# Design review: an antibody Fv against a phosphohistidine phosphatase

The target is a phosphohistidine phosphatase from Pseudoalteromonas, possibly one domain of the full protein. Its site combines loops bearing arginine and tyrosine, a partly hydrophobic patch and neighboring helices.

Target sequence: MALPEKIVLFRHAEKMTGNNPHLTDKGVKRAKKLAVMLAPYKPTSLFSTRYYRTQQTITPLAEHTKLTVLPYNPRELPAFAETLRSLSGTIVVAGHSNTTPELIALLSGHVTHISETEFDKVFVLTPTKTPNTLHWQLDRLSSN

Starting Fv: VH: QVQLQESGAEVMKPGASVKISCKATGYTYTNLNIEWMKQRPGGGLEYIGEIYTVFDKTYYNEKFKGKATFTADTSSNTAYMQLSSLTSEDSAVYYCARYQNFRYYWGQGTTLTVSS VL: DIELTQSPATLSVTPGDSVSLSCRASQSVEDFLHWYQQKSHEPPRLLIKYISDSASGIPSRFSGSGSGTDFTLSINSVETEDFGMYFCGQDFGRVITFGGGTKLEIK

HC and LC mark the binder's heavy and light chains, each numbered sequentially. All structures and effects on binding described here are computed predictions, not laboratory measurements. Each trial modifies the best design so far, called the parent.

## 1. HC p.Phe102Leu

HC Phe102, in CDR-H3, rests against target Tyr52 and Gln55. With leucine, the design ranks far lower than the parent. Leucine reaches the same residues, so the loss may reflect a need for the ring's broad, flat surface.

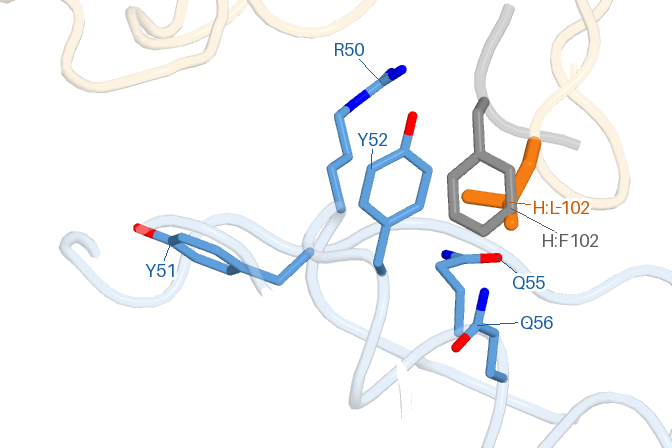
HC p.Phe102Leu near target Tyr52 and Gln55, with the old side chain gray, the new one orange and target residues blue. Each close-up shows one of several predicted models, with close polar atoms joined by dashes; a bond that most other predictions lack is treated as absent in the text.

## 2. HC p.Asn31Lys

HC Asn31, in CDR-H1, touches target Leu70. The replacement scores below the parent. Lysine hydrogen-bonds to target Ser45 and the Thr44 backbone, but both this position and HC Phe55 lose contact with target Leu70. The new bonds may not repay that lost packing.

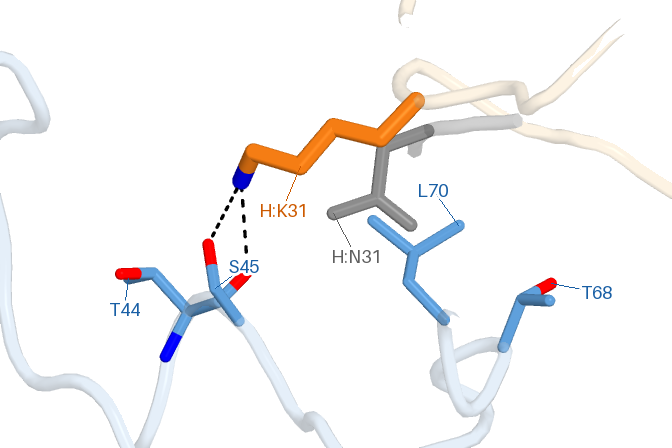
HC p.Asn31Lys with target Thr44, Ser45, Thr68 and Leu70.

## 3. HC p.Phe55Asn

In CDR-H2, HC Phe55 lies against target Phe47, Leu70 and Leu87. The modelled interface improves, and this design becomes the parent. Asparagine keeps the contact with target Leu87 and hydrogen-bonds to Ser86, while HC Tyr52 and Val54 gain packing against target Thr83 and Leu87, respectively. A small polar residue probably suits this edge of the hydrophobic patch and lets its neighbors settle closer.

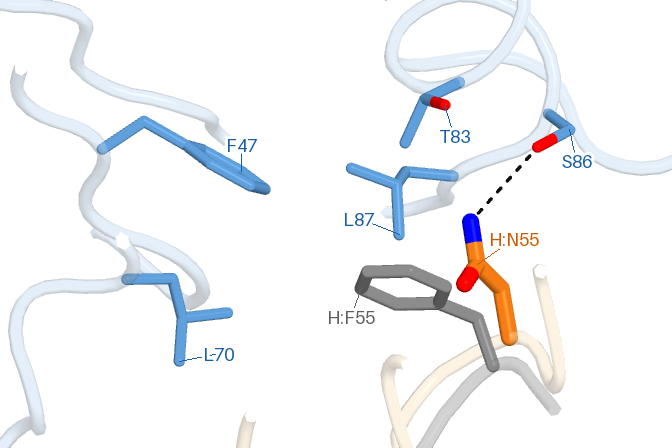
HC p.Phe55Asn with target Phe47, Leu70, Ser86 and Leu87.

## 4. HC p.Lys57His / LC p.Phe92Glu

HC Lys57, in CDR-H2, touches target Thr83. LC Phe92, in CDR-L3, lies along target Arg75 and hydrogen-bonds to it through its own backbone. The pair ranks far lower than the parent.

Histidine adds a hydrogen bond to target Thr83, and glutamate forms a salt bridge with Arg75 as its backbone bond moves to Asn73. HC Val54 leaves target Leu87. The polar gains may not cover the cost of shedding water, but neither replacement can be blamed individually.

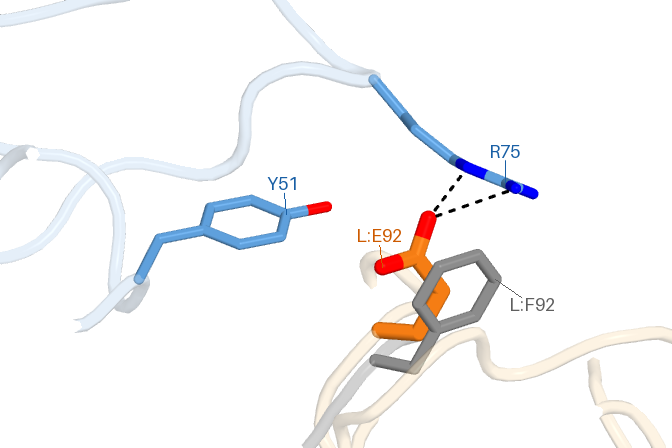
LC p.Phe92Glu with target Tyr51 and Arg75.

## 5. HC p.Tyr99Leu / LC p.Asp91Glu

HC Tyr99, in CDR-H3, spans target Arg50 and Pro71, while LC Asp91, in CDR-L3, forms a salt bridge with that arginine. The combination is computed to be unfavorable. Glutamate keeps the bridge, but leucine misses target Pro71, and HC Tyr104 loses its hydrogen bond to target Arg50. Shape around the arginine appears to matter as well as charge.

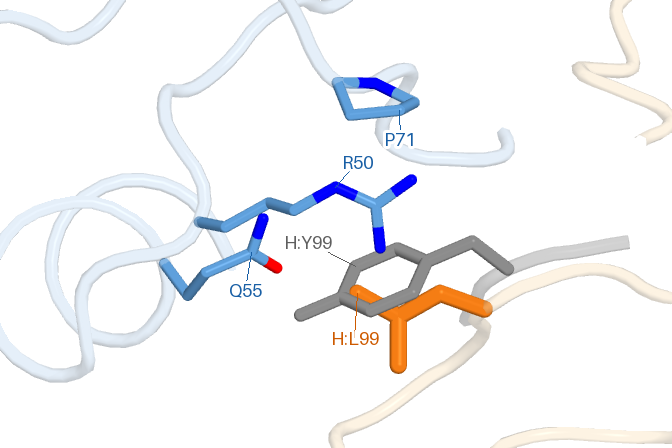
HC p.Tyr99Leu with target Arg50, Gln55 and Pro71.

## 6. HC p.Phe102Leu

This replacement recurs on the parent carrying HC Asn55, where HC Phe102 still meets target Tyr52 and Gln55. It scores below that parent. Leucine again retains both partners, and a loss in both backgrounds suggests that this surface prefers an aromatic ring.

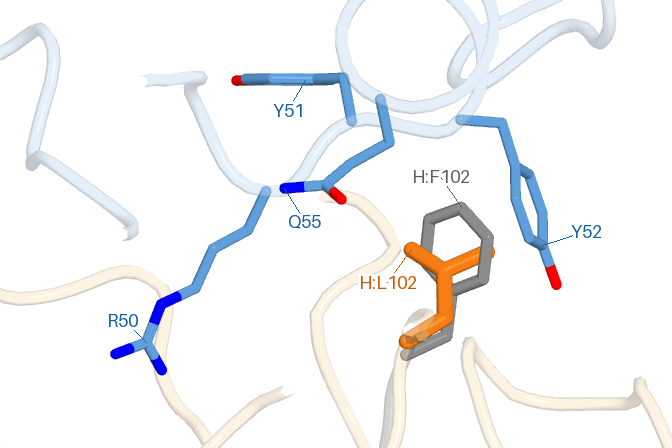
HC p.Phe102Leu with target Arg50, Tyr51, Tyr52 and Gln55.

## 7. HC p.Glu35Arg / LC p.Phe92Arg

HC Glu35, in CDR-H1, forms a salt bridge with target Arg50, and LC Phe92 lies against target Arg75. The modelled interface deteriorates. Each new arginine sits near the corresponding target arginine, and the HC Glu35 bridge disappears. Charge repulsion is the likely cause, though each position's share is unknown.

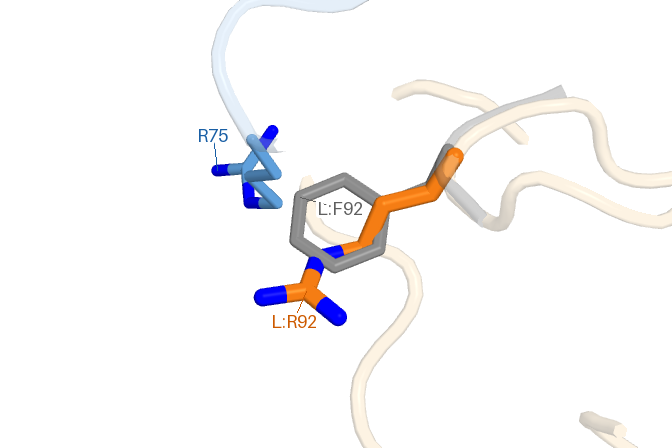
LC p.Phe92Arg with target Arg75.

## 8. HC p.Tyr104Ser / LC p.Phe32Tyr

HC Tyr104, in CDR-H3, hydrogen-bonds to target Arg50, and LC Phe32, in CDR-L1, sits against target Arg50 and Tyr51. Together the replacements score far below the parent.

Serine makes no lasting target contact, the new tyrosine keeps phenylalanine's partners, and HC Tyr52 loses target Phe47. Lost bulk at HC 104 or a poorly accommodated hydroxyl at LC 32 could be responsible.

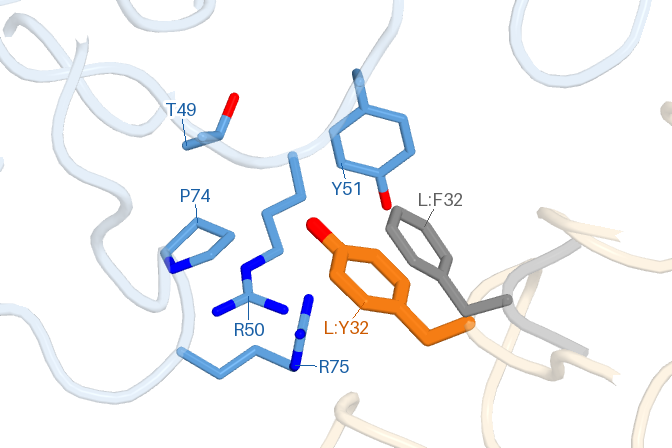
LC p.Phe32Tyr with target Arg50, Tyr51, Pro74 and Arg75.

## 9. HC p.Tyr99His / LC p.Gly93Lys

HC Tyr99 contacts target Arg50 and Pro71, whereas LC Gly93, in CDR-L3, only grazes target Asn73. This design ranks far lower. Histidine holds target Arg50 but loses Pro71, and lysine gains no firm contact. The smaller ring, the loss of glycine's flexibility or added positive charge near a basic site may each contribute.

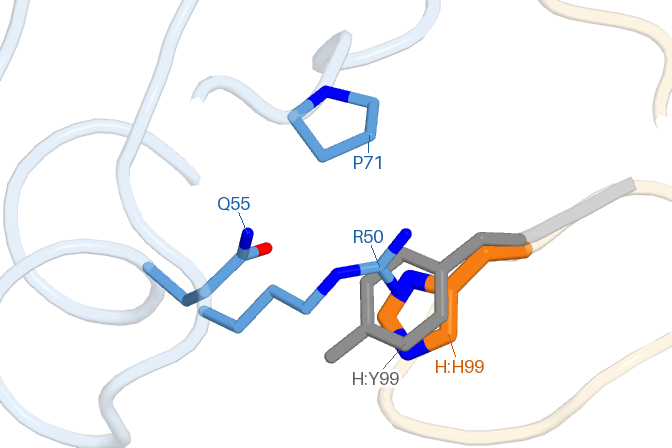
HC p.Tyr99His with target Arg50, Gln55 and Pro71.

## 10. LC p.Phe32Glu

The ring of LC Phe32 presses against target Arg50 and Tyr51. Its replacement is computed to be strongly unfavorable. The binder can no longer be placed reliably, so new contacts cannot be described. An opposite charge near target Arg50 is apparently no substitute for aromatic packing.

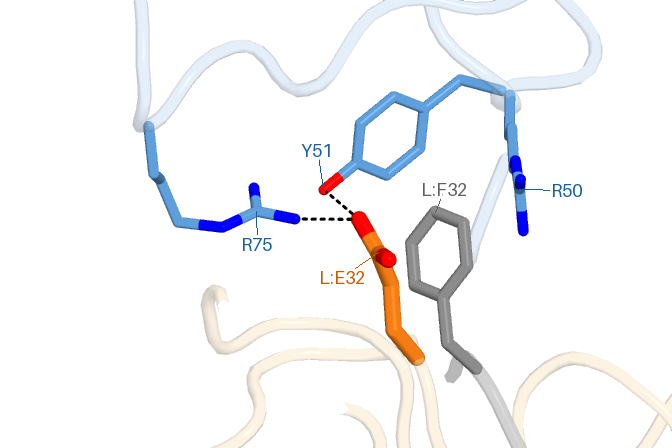
LC p.Phe32Glu with target Arg50, Tyr51 and Arg75.

## 11. HC p.Lys57Arg / HC p.Arg98Tyr

HC Lys57 touches target Thr83, while HC Arg98, at the base of CDR-H3, has no consistent target partner. The pair ranks higher, and both replacements carry forward. The new arginine reaches target Glu82 as well as Thr83, and tyrosine remains without a stable contact. A broad, positive guanidinium group may suit this acidic spot on the helix, but an indirect effect of HC Tyr98 on loop shape is also possible.

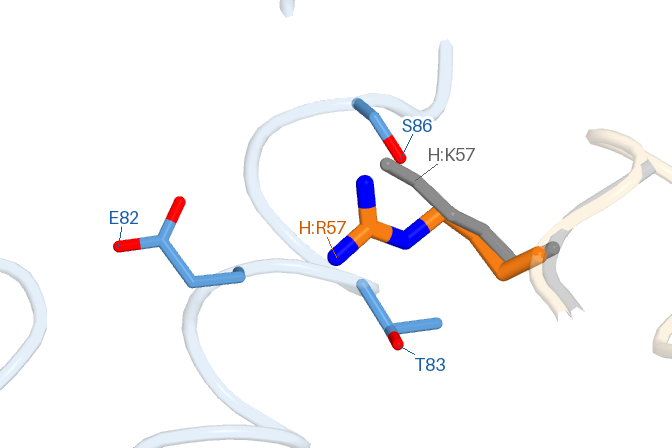
HC p.Lys57Arg with target Glu82, Thr83 and Ser86.

## 12. HC p.Tyr104Met / LC p.Ala55Val

HC Tyr104 hydrogen-bonds to target Arg50, and LC Ala55, in CDR-L2, makes no sustained target contact. The design scores above the parent and takes its place.

Methionine only brushes target Arg50, valine finds no regular partner, and HC Phe102 gains contact with target Gln56. The tyrosine's hydrogen bond is therefore dispensable in this combination. Either replacement might help seat CDR-H3, although the contacts do not establish how.

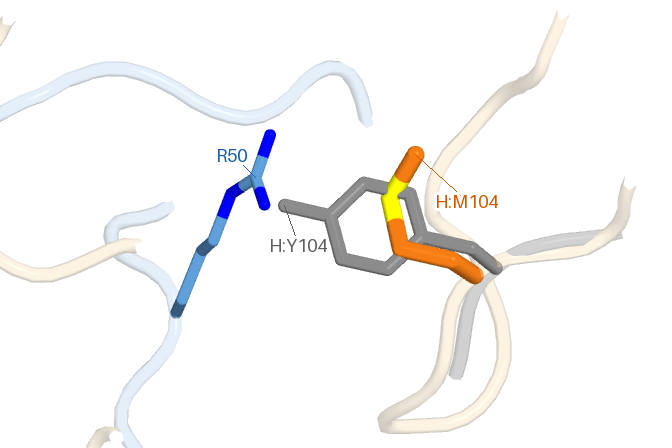
HC p.Tyr104Met with target Arg50.

## 13. HC p.Tyr99Phe / LC p.Phe92Trp

In this parent, HC Tyr99 packs against target Arg50 and Pro71 and hydrogen-bonds to the Arg50 backbone. LC Phe92 lies on target Arg75, with its backbone bonded to Asn73 and Arg75. The variant ranks about level with the parent, which is retained.

Both new rings preserve their packing, and the LC backbone bonds persist. The tyrosine's hydrogen bond goes, as does the contact between HC Phe102 and target Gln56. The ring at HC 99 seems to matter more than its hydroxyl.

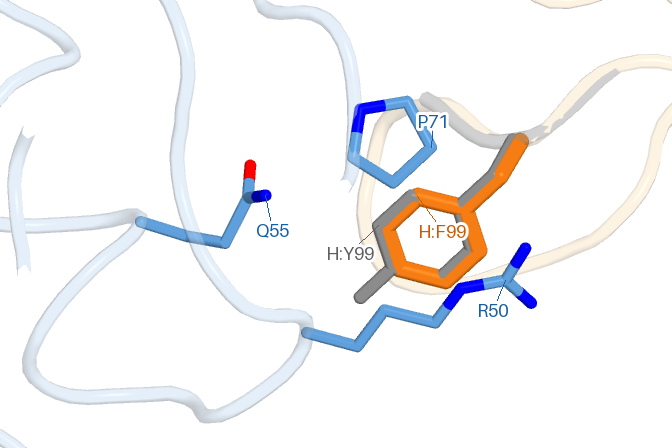
HC p.Tyr99Phe with target Arg50, Gln55 and Pro71.

## 14. HC p.Asn33Arg / LC p.Asp91Gln

HC Asn33, in CDR-H1, touches target Pro71, and LC Asp91 pairs with target Arg50. The modelled interface deteriorates sharply. The binder shifts, leaving the new arginine against target Leu70 and glutamine in marginal contact with target Asn73. Target Arg50 loses its salt bridges to both LC 91 and HC Glu35, and HC Tyr52 loses its bond to the target Pro71 backbone. Added bulk, lost negative charge or both probably dislodge the arrangement.

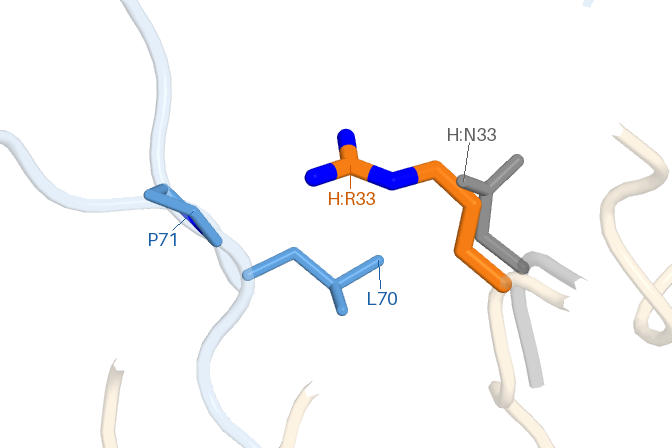
HC p.Asn33Arg with target Leu70 and Pro71, the old binder superimposed on the new pose.

## 15. HC p.Asn55Tyr

HC Asn55 hydrogen-bonds to target Ser86 and the Thr83 backbone, and touches Leu87. Tyrosine ranks lower. It keeps target Leu87 but trades those bonds for packing and a hydrogen bond at Ser45. As in the comparison with phenylalanine, a compact residue that bonds to the helix appears to fit better than a ring.

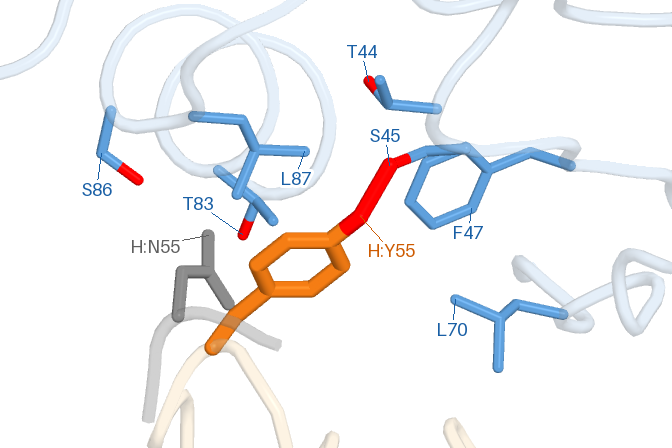
HC p.Asn55Tyr with target Ser45, Thr83, Ser86 and Leu87.

## The resulting design and what the target favors

The best design comes from trial 12 and carries HC p.Phe55Asn / HC p.Lys57Arg / HC p.Arg98Tyr / HC p.Tyr104Met / LC p.Ala55Val. It ranks far higher than the start, and its interface is predicted with confidence.

Final Fv: VH: QVQLQESGAEVMKPGASVKISCKATGYTYTNLNIEWMKQRPGGGLEYIGEIYTVNDRTYYNEKFKGKATFTADTSSNTAYMQLSSLTSEDSAVYYCAYYQNFRMYWGQGTTLTVSS VL: DIELTQSPATLSVTPGDSVSLSCRASQSVEDFLHWYQQKSHEPPRLLIKYISDSVSGIPSRFSGSGSGTDFTLSINSVETEDFGMYFCGQDFGRVITFGGGTKLEIK

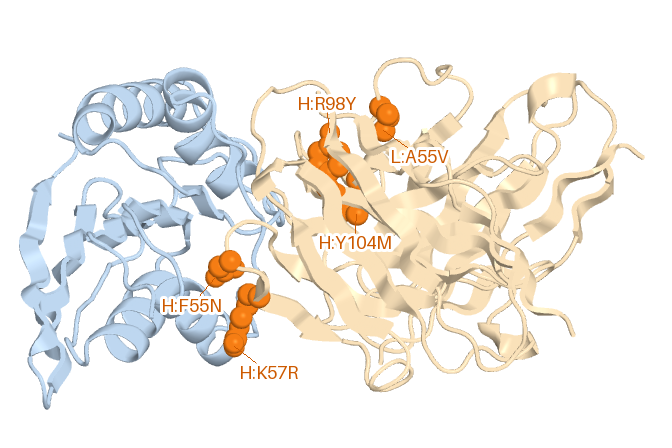
The final complex, with the target pale blue, the binder pale orange and side chains that differ from the start as orange spheres.

The predictions favor surrounding target Arg50 with acids at HC 35 and LC 91, phenylalanine at LC 32 and a six-membered aromatic ring at HC 99 that also reaches target Pro71. They favor further rings at HC 102, against target Tyr52 and Gln55, and at LC 92, against target Arg75. HC Tyr52 covers target Phe47 and Leu70, though no trial varies it.

Along the helix bearing target Glu82 to Ser86, the preference is for small, polar asparagine at HC 55, the only gain traced to a single replacement. HC Arg57 with HC Tyr98, and HC Met104 with LC Val55, are supported only as pairs.

Single replacements argue against leucine at HC 102, glutamate at LC 32, lysine at HC 31 and aromatic rings at HC 55. With less certainty, the paired predictions argue against shrinking HC 99, putting charge at LC 92, or removing the acids that face target Arg50.